Nanobody variants against a Streptomyces HEAT repeat-containing protein

The target was a HEAT repeat-containing protein from Streptomyces, or possibly one domain of it: MLLARISAAGTPGDPAALREALHWFGKLRRGPLAQLTHLATHPDPGVREELAWAVSRWSTPGVAELLDGLADDPHPDVREAVATVRTLSQNG

The starting nanobody, numbered sequentially rather than by an antibody scheme, was: QWQLVESGGGLVQAGGSLRLSCTASGRTISYSNMGWYRQTAGNEREWVAFIYSFGNTIYADSVKGRFTISRDNAKNTVYLQMNSLKPEDTAVYYCARQSGAYDPDDGVLKWGQGTPVTVSS

Predicted complex (target, then binder):
């Protein structure tokens, strides 16, 4: 269900549903990162921001590289989310 | 620098209604999780209502059924409709931009300056 929503997210008219799916996916604290990386270039900056929140506590290889790209996002909310999640990821 | 500015507070009789507004300047909040908090004299701020960037809402038990949070993204504004007001709703009300981090205790990223509400009997 969640992955099917992510796969359908290429449709521009459904960014709110995608943000919701990412939120719930992030709460599971795991997921197939490879199926999410395309969202880093989604036209809705809210989707890109939610992607940063969703992967924030995952230790999956590749998360650090994804966040590096989002740290340079043209939208200030995306950059701020990355900065915040990097602070929070020090929970160890 | 960007700001959240609350308005709509004031003095109202018990049983009455008020609508608070929170408008952002210098930043779009349509993609943001937003909340309302309130603070009574001598106490910590207490959470009142929360709206996700995707539209879902949650409320503190003390206000469920009486308060409604909503947003108008075209006006870059979040509202708190407060109905059936009671004297215990007297507080300074603050708009807040919420963290969306997976841990829900990660808190508030930006506070508004507050709008006072007084409910008299």
């Amino acid at each position: 269900m969640l992955l099917a929503r992510i796969s359908a997210a290429g449709t521009p008219g459904d960014p709110a549903a995608l943000r919701e799916a990412l939120h719930w996916f992030g709460k599971l604290r795991r997921g197939p990162l490879a199926q999410l990386t395309h969202l880093a270039t989604h036209p809705d900056p809210g989707v890109r921001e939610e992607l940063a929140w969703a992967v924030s506590r995952w230790s999956t290889p590749g998360v650090a590289e994804l966040l590096d790209g989002l740290a340079d996002d043209p939208h200030p909310d995306v950059r701020e989310a990355v900065a915040t999640v990097r602070t929070l990821s020090q929970n160890g | 620098q960007w700001q959240l500015v609350e308005s709509g507070g004031g003095l109202v009789q018990a049983g009455g209604s008020l609508r608070l507004s929170c408008t952002a300047s210098g930043r779009t909040i349509s993609y943001s999780n937003m909340g309302w908090y309130r603070q009574t004299a001598g106490n910590e701020r207490e959470w009142v209502a929360f709206i996700y960037s995707f539209g879902n809402t949650i409320y503190a038990d003390s206000v469920k059924g009486r308060f409604t949070i909503s947003r108008d993204n075209a006006k870059n504004t979040v509202y708190l409709q407060m109905n059936s007001l009671k004297p215990e709703d007297t507080a300074v009300y603050y708009c807040a931009r919420q963290s969306g981090a997976y841990d829900p205790d990660d808190g508030v990223l930006k506070w508004g300056q507050g709008t006072p509400v007084t409910v008299s009997s």

All structures and outcomes below are predictions from a structural model, plausible but not verified by experiment.

The first trial changed binder phenylalanine 54 to aspartate, in CDR2, and computed binding went down sharply. The ring had rested against target Ala16, Arg19, Glu20 and His23, whereas the variant could not be placed with confidence. A small acid probably covered this helix poorly and may have repelled Glu20.

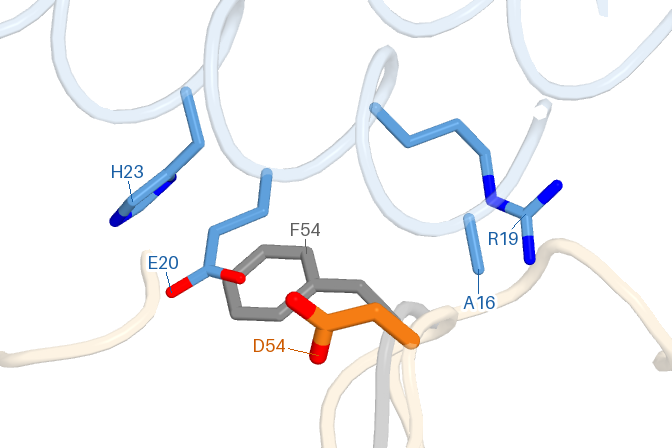
Phenylalanine 54 (gray) to aspartate (orange), overlaid on the earlier pose, with target Ala16, Arg19, Glu20 and His23 (blue). In every panel, a dashed line is a polar contact in that particular model; the text goes by what most predictions agree on, which may be fewer bonds.

Mutating asparagine 33 to histidine, in CDR1, sent computed binding up. Asparagine had made no lasting contact, while histidine hydrogen-bonded to target Glu50, perhaps thanks to its longer reach. This variant became the running best.

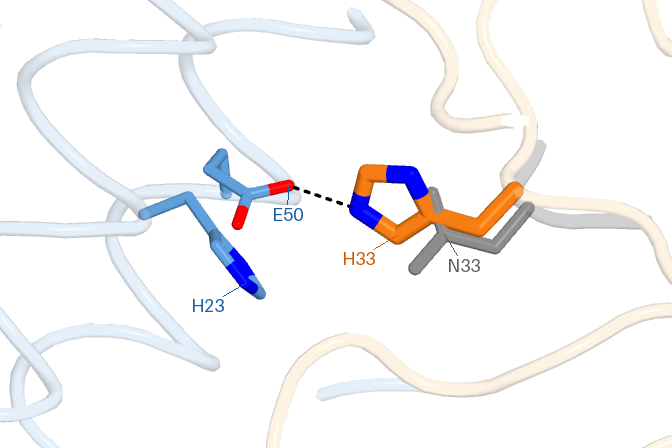
Asparagine 33 to histidine, with target His23 and Glu50.

With serine 53 to tyrosine and arginine 97 to histidine together, computed binding went far down. Binder Ser53 had hydrogen-bonded to target Arg19, and binder Arg97, in CDR3, had formed salt bridges with target Glu49 and Asp77. No reliable pose remained. Either the added bulk or the lost charge could have been responsible.

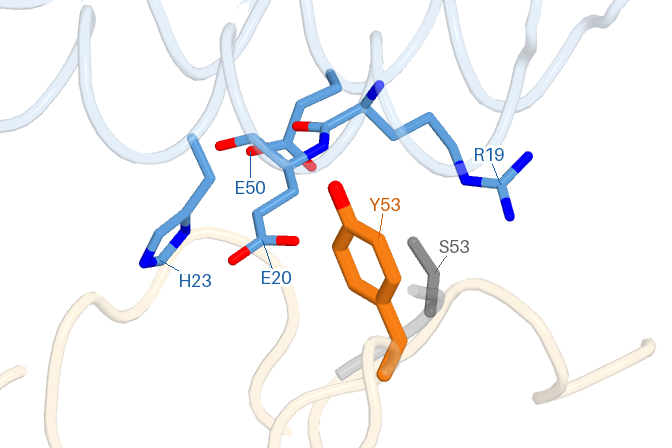
Serine 53 to tyrosine, with target Arg19, Glu20, His23 and Glu50.

Changing serine 53 to aspartate brought computed binding down. A salt bridge replaced serine's hydrogen bonds to target Arg19, but the new carboxylate also sat close to target Glu50. Repulsion there probably outweighed the attraction.

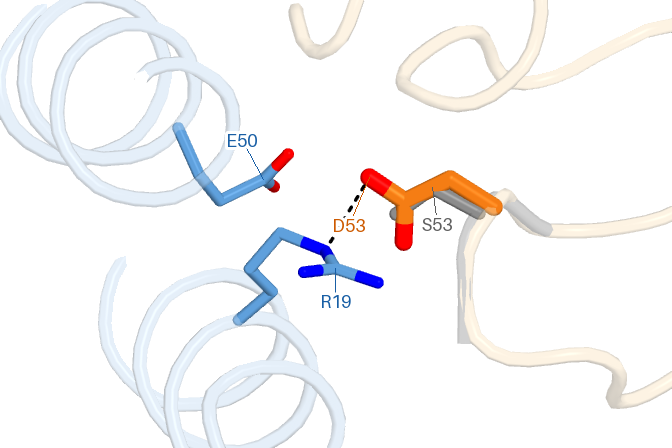
Serine 53 to aspartate, with target Arg19 and Glu50.

The next trial paired aspartate 105 to glycine with leucine 109 to asparagine, both in CDR3, and computed binding went up. Position 109 traded packing against target Trp53 for a hydrogen bond to target Glu80, while position 105 had no stable contact in either form. The pose shifted, and binder Ser99 gained a hydrogen bond to target Glu49 as binder Arg27 lost its salt bridge to Glu80. Neither mutation could be credited alone, and both entered the running best.

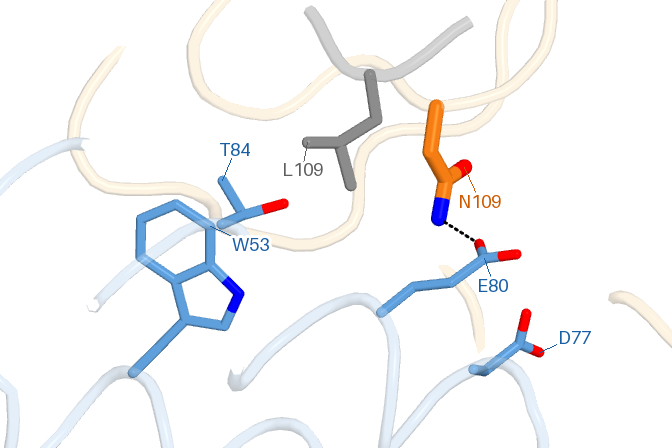
Leucine 109 to asparagine, with target Trp53, Asp77, Glu80 and Thr84.

Tyrosine 31 to phenylalanine, in CDR1, combined with arginine 97 to phenylalanine, drove computed binding steeply down. Without its hydroxyl, residue 31 still lay against target Pro45 and Gly46 but lost its hydrogen bonds to target His75 and Asp77. Binder Phe97 found no regular partner in place of the salt bridges to target Glu49 and Asp77. Both mutations withdrew polar groups from an acidic patch, so either may have mattered.

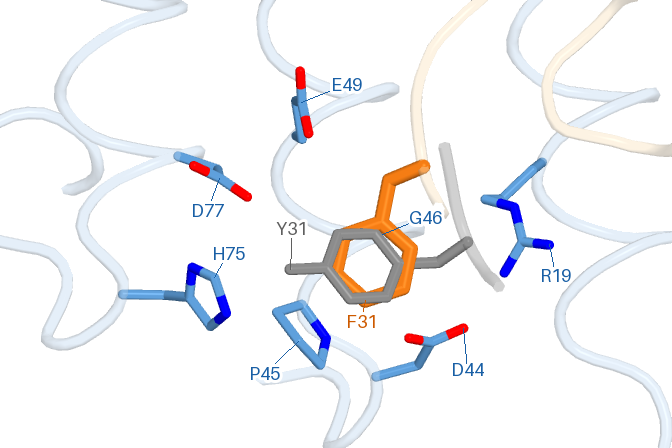
Tyrosine 31 to phenylalanine, with target Pro45, Gly46, His75 and Asp77.

Changing phenylalanine 54 to asparagine took computed binding far down. The amide hydrogen-bonded to target Glu20, but the ring's broad packing disappeared, as did the backbone hydrogen bond between binder Ser53 and target Arg19. Since asparagine is neutral, lost packing seemed a better general explanation at this position than charge repulsion.

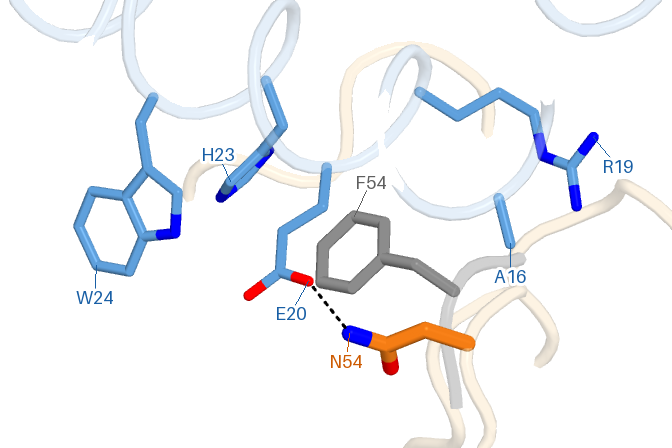
Phenylalanine 54 to asparagine, with target Ala16, Arg19, Glu20 and His23.

When serine 99 to lysine was tried with alanine 101 to tyrosine, in CDR3, computed binding went down. The lysine lay against target Trp53 and Thr84, and the tyrosine reached target Trp53, Arg57 and Leu88, whereas alanine had only grazed the surface. However, serine's hydrogen bonds to target Glu49 and Trp53 were gone, and binder Tyr102 lost its hold on Trp53. The added packing apparently did not cover those losses.

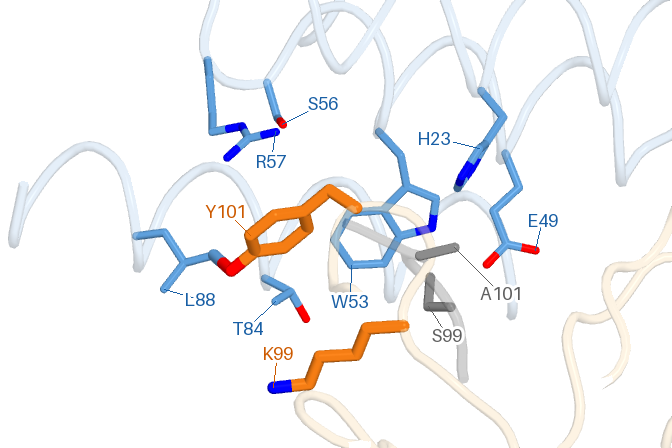
Serine 99 to lysine and alanine 101 to tyrosine, with target Glu49, Trp53, Arg57, Thr84 and Leu88.

Serine 99 to tryptophan, on its own, also moved computed binding down. The indole touched target Trp53, Thr84 and Leu88, but serine's hydrogen bonds were lost, along with the bond from binder Tyr102 to the backbone of target Trp53. This suggested that a small hydrogen-bonding residue suited the site better than a large one.

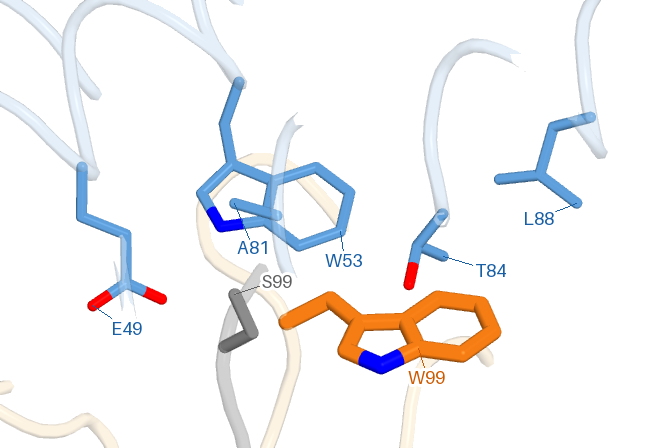
Serine 99 to tryptophan, with target Glu49, Trp53, Thr84 and Leu88.

Changing serine 53 to arginine brought computed binding up. Arginine kept the backbone hydrogen bond to target Arg19, reached target Gly46 and formed salt bridges with target Glu49 and Glu50. A long, positive side chain probably complemented the same acidic patch that had disfavored aspartate. The mutation joined the running best.

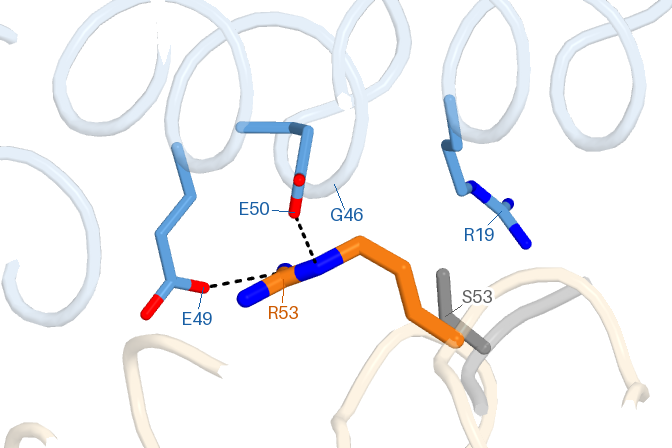
Serine 53 to arginine, with target Arg19, Gly46, Glu49 and Glu50.

After the mutation of arginine 27 to isoleucine, in CDR1, computed binding went down sharply. Arginine had leaned on target Pro76 and paired with target Asp77, and the variant had no dependable pose. Isoleucine can pack but cannot form a salt bridge, so the charge was probably important.

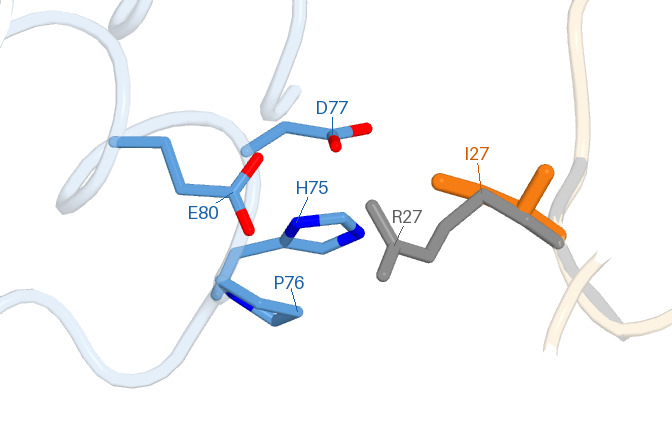
Arginine 27 to isoleucine, overlaid on the earlier pose, with target His75, Pro76, Asp77 and Glu80.

Tyrosine 31 to methionine sent computed binding down. Methionine preserved the packing against target Pro45 and Gly46 and touched target Arg19, but gave up the hydrogen bonds to target His75 and Asp77. The site appeared to favor a side chain offering both a packing surface and a polar tip.

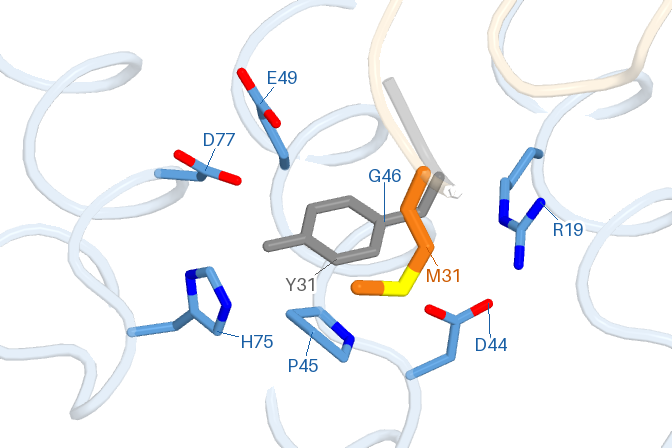
Tyrosine 31 to methionine, with target Arg19, Pro45, Gly46, His75 and Asp77.

With asparagine 56 to glycine, in CDR2, computed binding went far down. Asparagine had only brushed target Glu20, glycine made no persistent contact, and binder Tyr102 lost its packing against target Ala54. These small changes did not explain so large a drop.

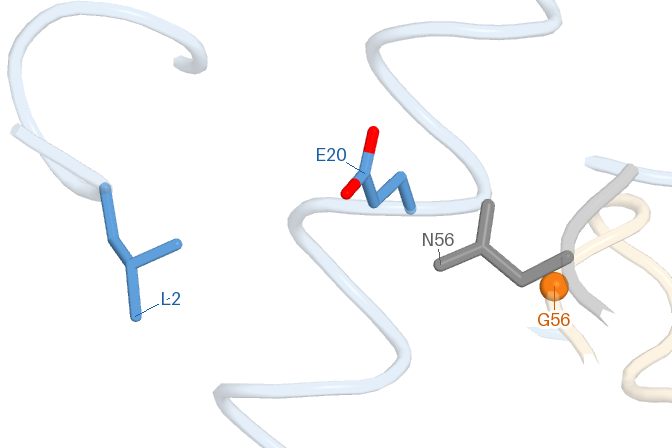
Asparagine 56 to glycine, with target Leu2 and Glu20.

Phenylalanine 54 to asparagine was tried again, now beside binder Arg53, and computed binding went steeply down. The ring had covered target Arg19, Glu20 and His23, and this time the variant could not be positioned reliably. The neighboring salt bridges apparently could not make up for it.

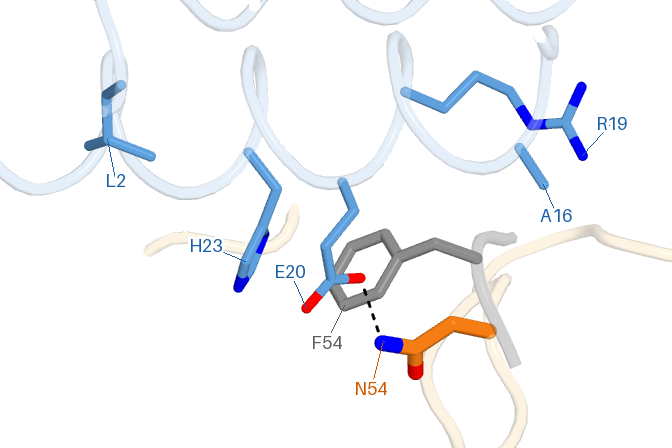
Phenylalanine 54 to asparagine, with target Leu2, Ala16, Arg19, Glu20 and His23.

Combining asparagine 56 to aspartate with tyrosine 102 to alanine pushed computed binding far down. Binder Tyr102, in CDR3, had nestled among target His23, Gly26, Lys27, Trp53, Ala54 and Arg57, hydrogen-bonding to target Glu50 and the His23 backbone. The variant's placement was uncertain. Removing that ring was a plausible cause, but position 56 had also proved sensitive.

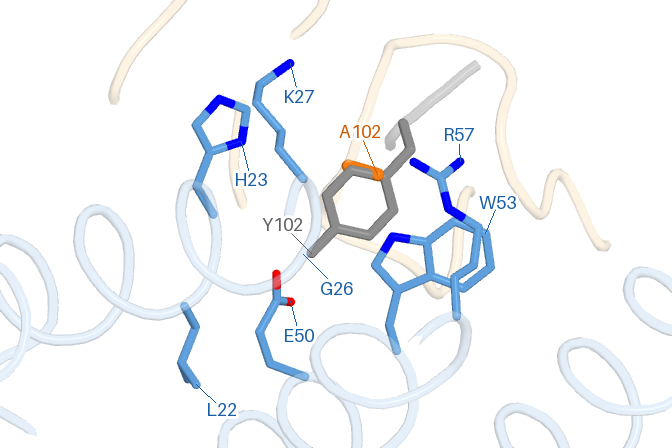
Tyrosine 102 to alanine, with target His23, Gly26, Lys27, Glu50, Trp53 and Arg57.

On changing histidine 33 to valine, computed binding went down by a wide margin, and no convincing pose emerged. Valine cannot reproduce histidine's hydrogen bond to target Glu50. Yet the earlier asparagine had allowed a pose without that bond, so valine's branched, nonpolar side chain may have carried a further cost.

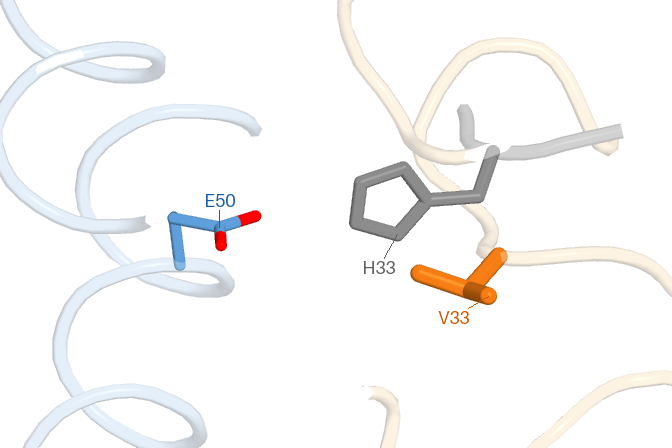
Histidine 33 to valine, with target Glu50.

Tyrosine 102 to arginine took computed binding sharply down. Arginine hydrogen-bonded to target Ser56 and the backbone of target Trp53, but lost tyrosine's contacts with target His23, Gly26, Lys27, Glu50 and Ala54. It also put a positive charge near target Arg57. Lost packing and repulsion probably both contributed.

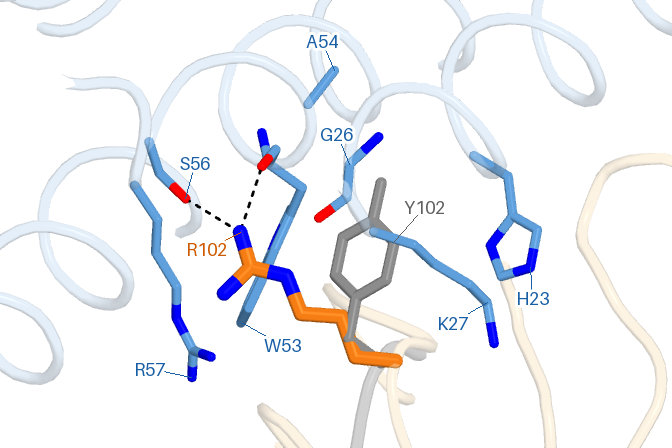
Tyrosine 102 to arginine, with target His23, Trp53, Ser56 and Arg57.

Mutating phenylalanine 54 to serine sent computed binding far down. Serine scarcely reached target Glu20, and neighboring binder Arg53 lost its backbone hydrogen bond to target Arg19 and its packing against target Gly46 and Glu50. As with aspartate and asparagine, a small polar group seemed unable to replace the ring, which may also have steadied its neighbor.

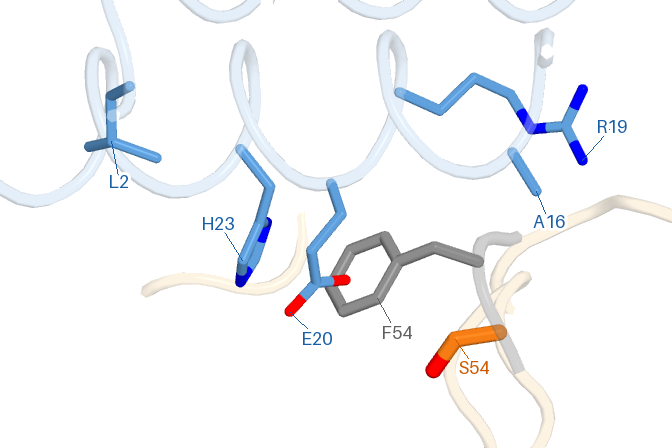
Phenylalanine 54 to serine, with target Ala16, Arg19, Glu20 and His23.

The best variant of the series carried asparagine 33 to histidine, serine 53 to arginine, aspartate 105 to glycine and leucine 109 to asparagine. Relative to the start, its computed binding went up greatly. Its sequence was: QWQLVESGGGLVQAGGSLRLSCTASGRTISYSHMGWYRQTAGNEREWVAFIYRFGNTIYADSVKGRFTISRDNAKNTVYLQMNSLKPEDTAVYYCARQSGAYDPGDGVNKWGQGTPVTVSS

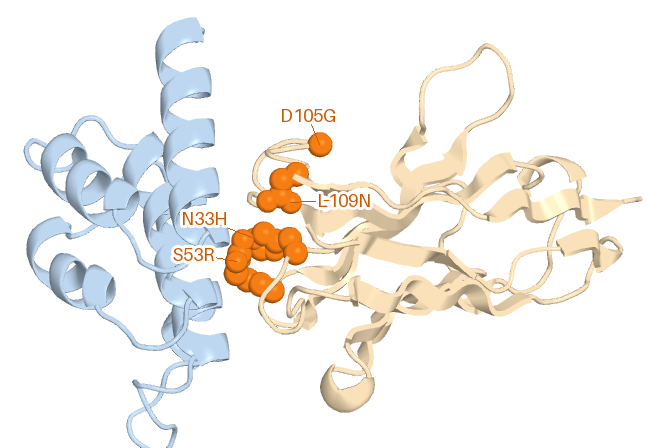
The whole final complex, with the target pale blue, the binder pale orange and the side chains that differ from the start as orange spheres.

The predictions favored a binder that met this target's acidic residues with positive charges and hydrogen bond donors. Binder Arg27 paired with target Asp77, binder Arg53 with target Glu49 and Glu50, and binder Arg97 with target Glu49 and Asp77, although Arg97 was never mutated alone. Binder His33 hydrogen-bonded to target Glu50, and binder Asn109, tested only alongside Gly105, to target Glu80.

They also favored aromatic rings at particular binder positions: Phe54 on the target helix bearing Arg19 and His23, Tyr102 between that helix and the one bearing Trp53, and Tyr31 with its hydroxyl available to target His75 and Asp77. Binder position 99 did best as a small serine, and position 56 as asparagine, for reasons the contacts left open. The binder changes to avoid, by these predictions, were small polar residues at 54, negative charge at 53, arginine at 102, bulk at 99, and nonpolar replacements at 27, 31 or 33.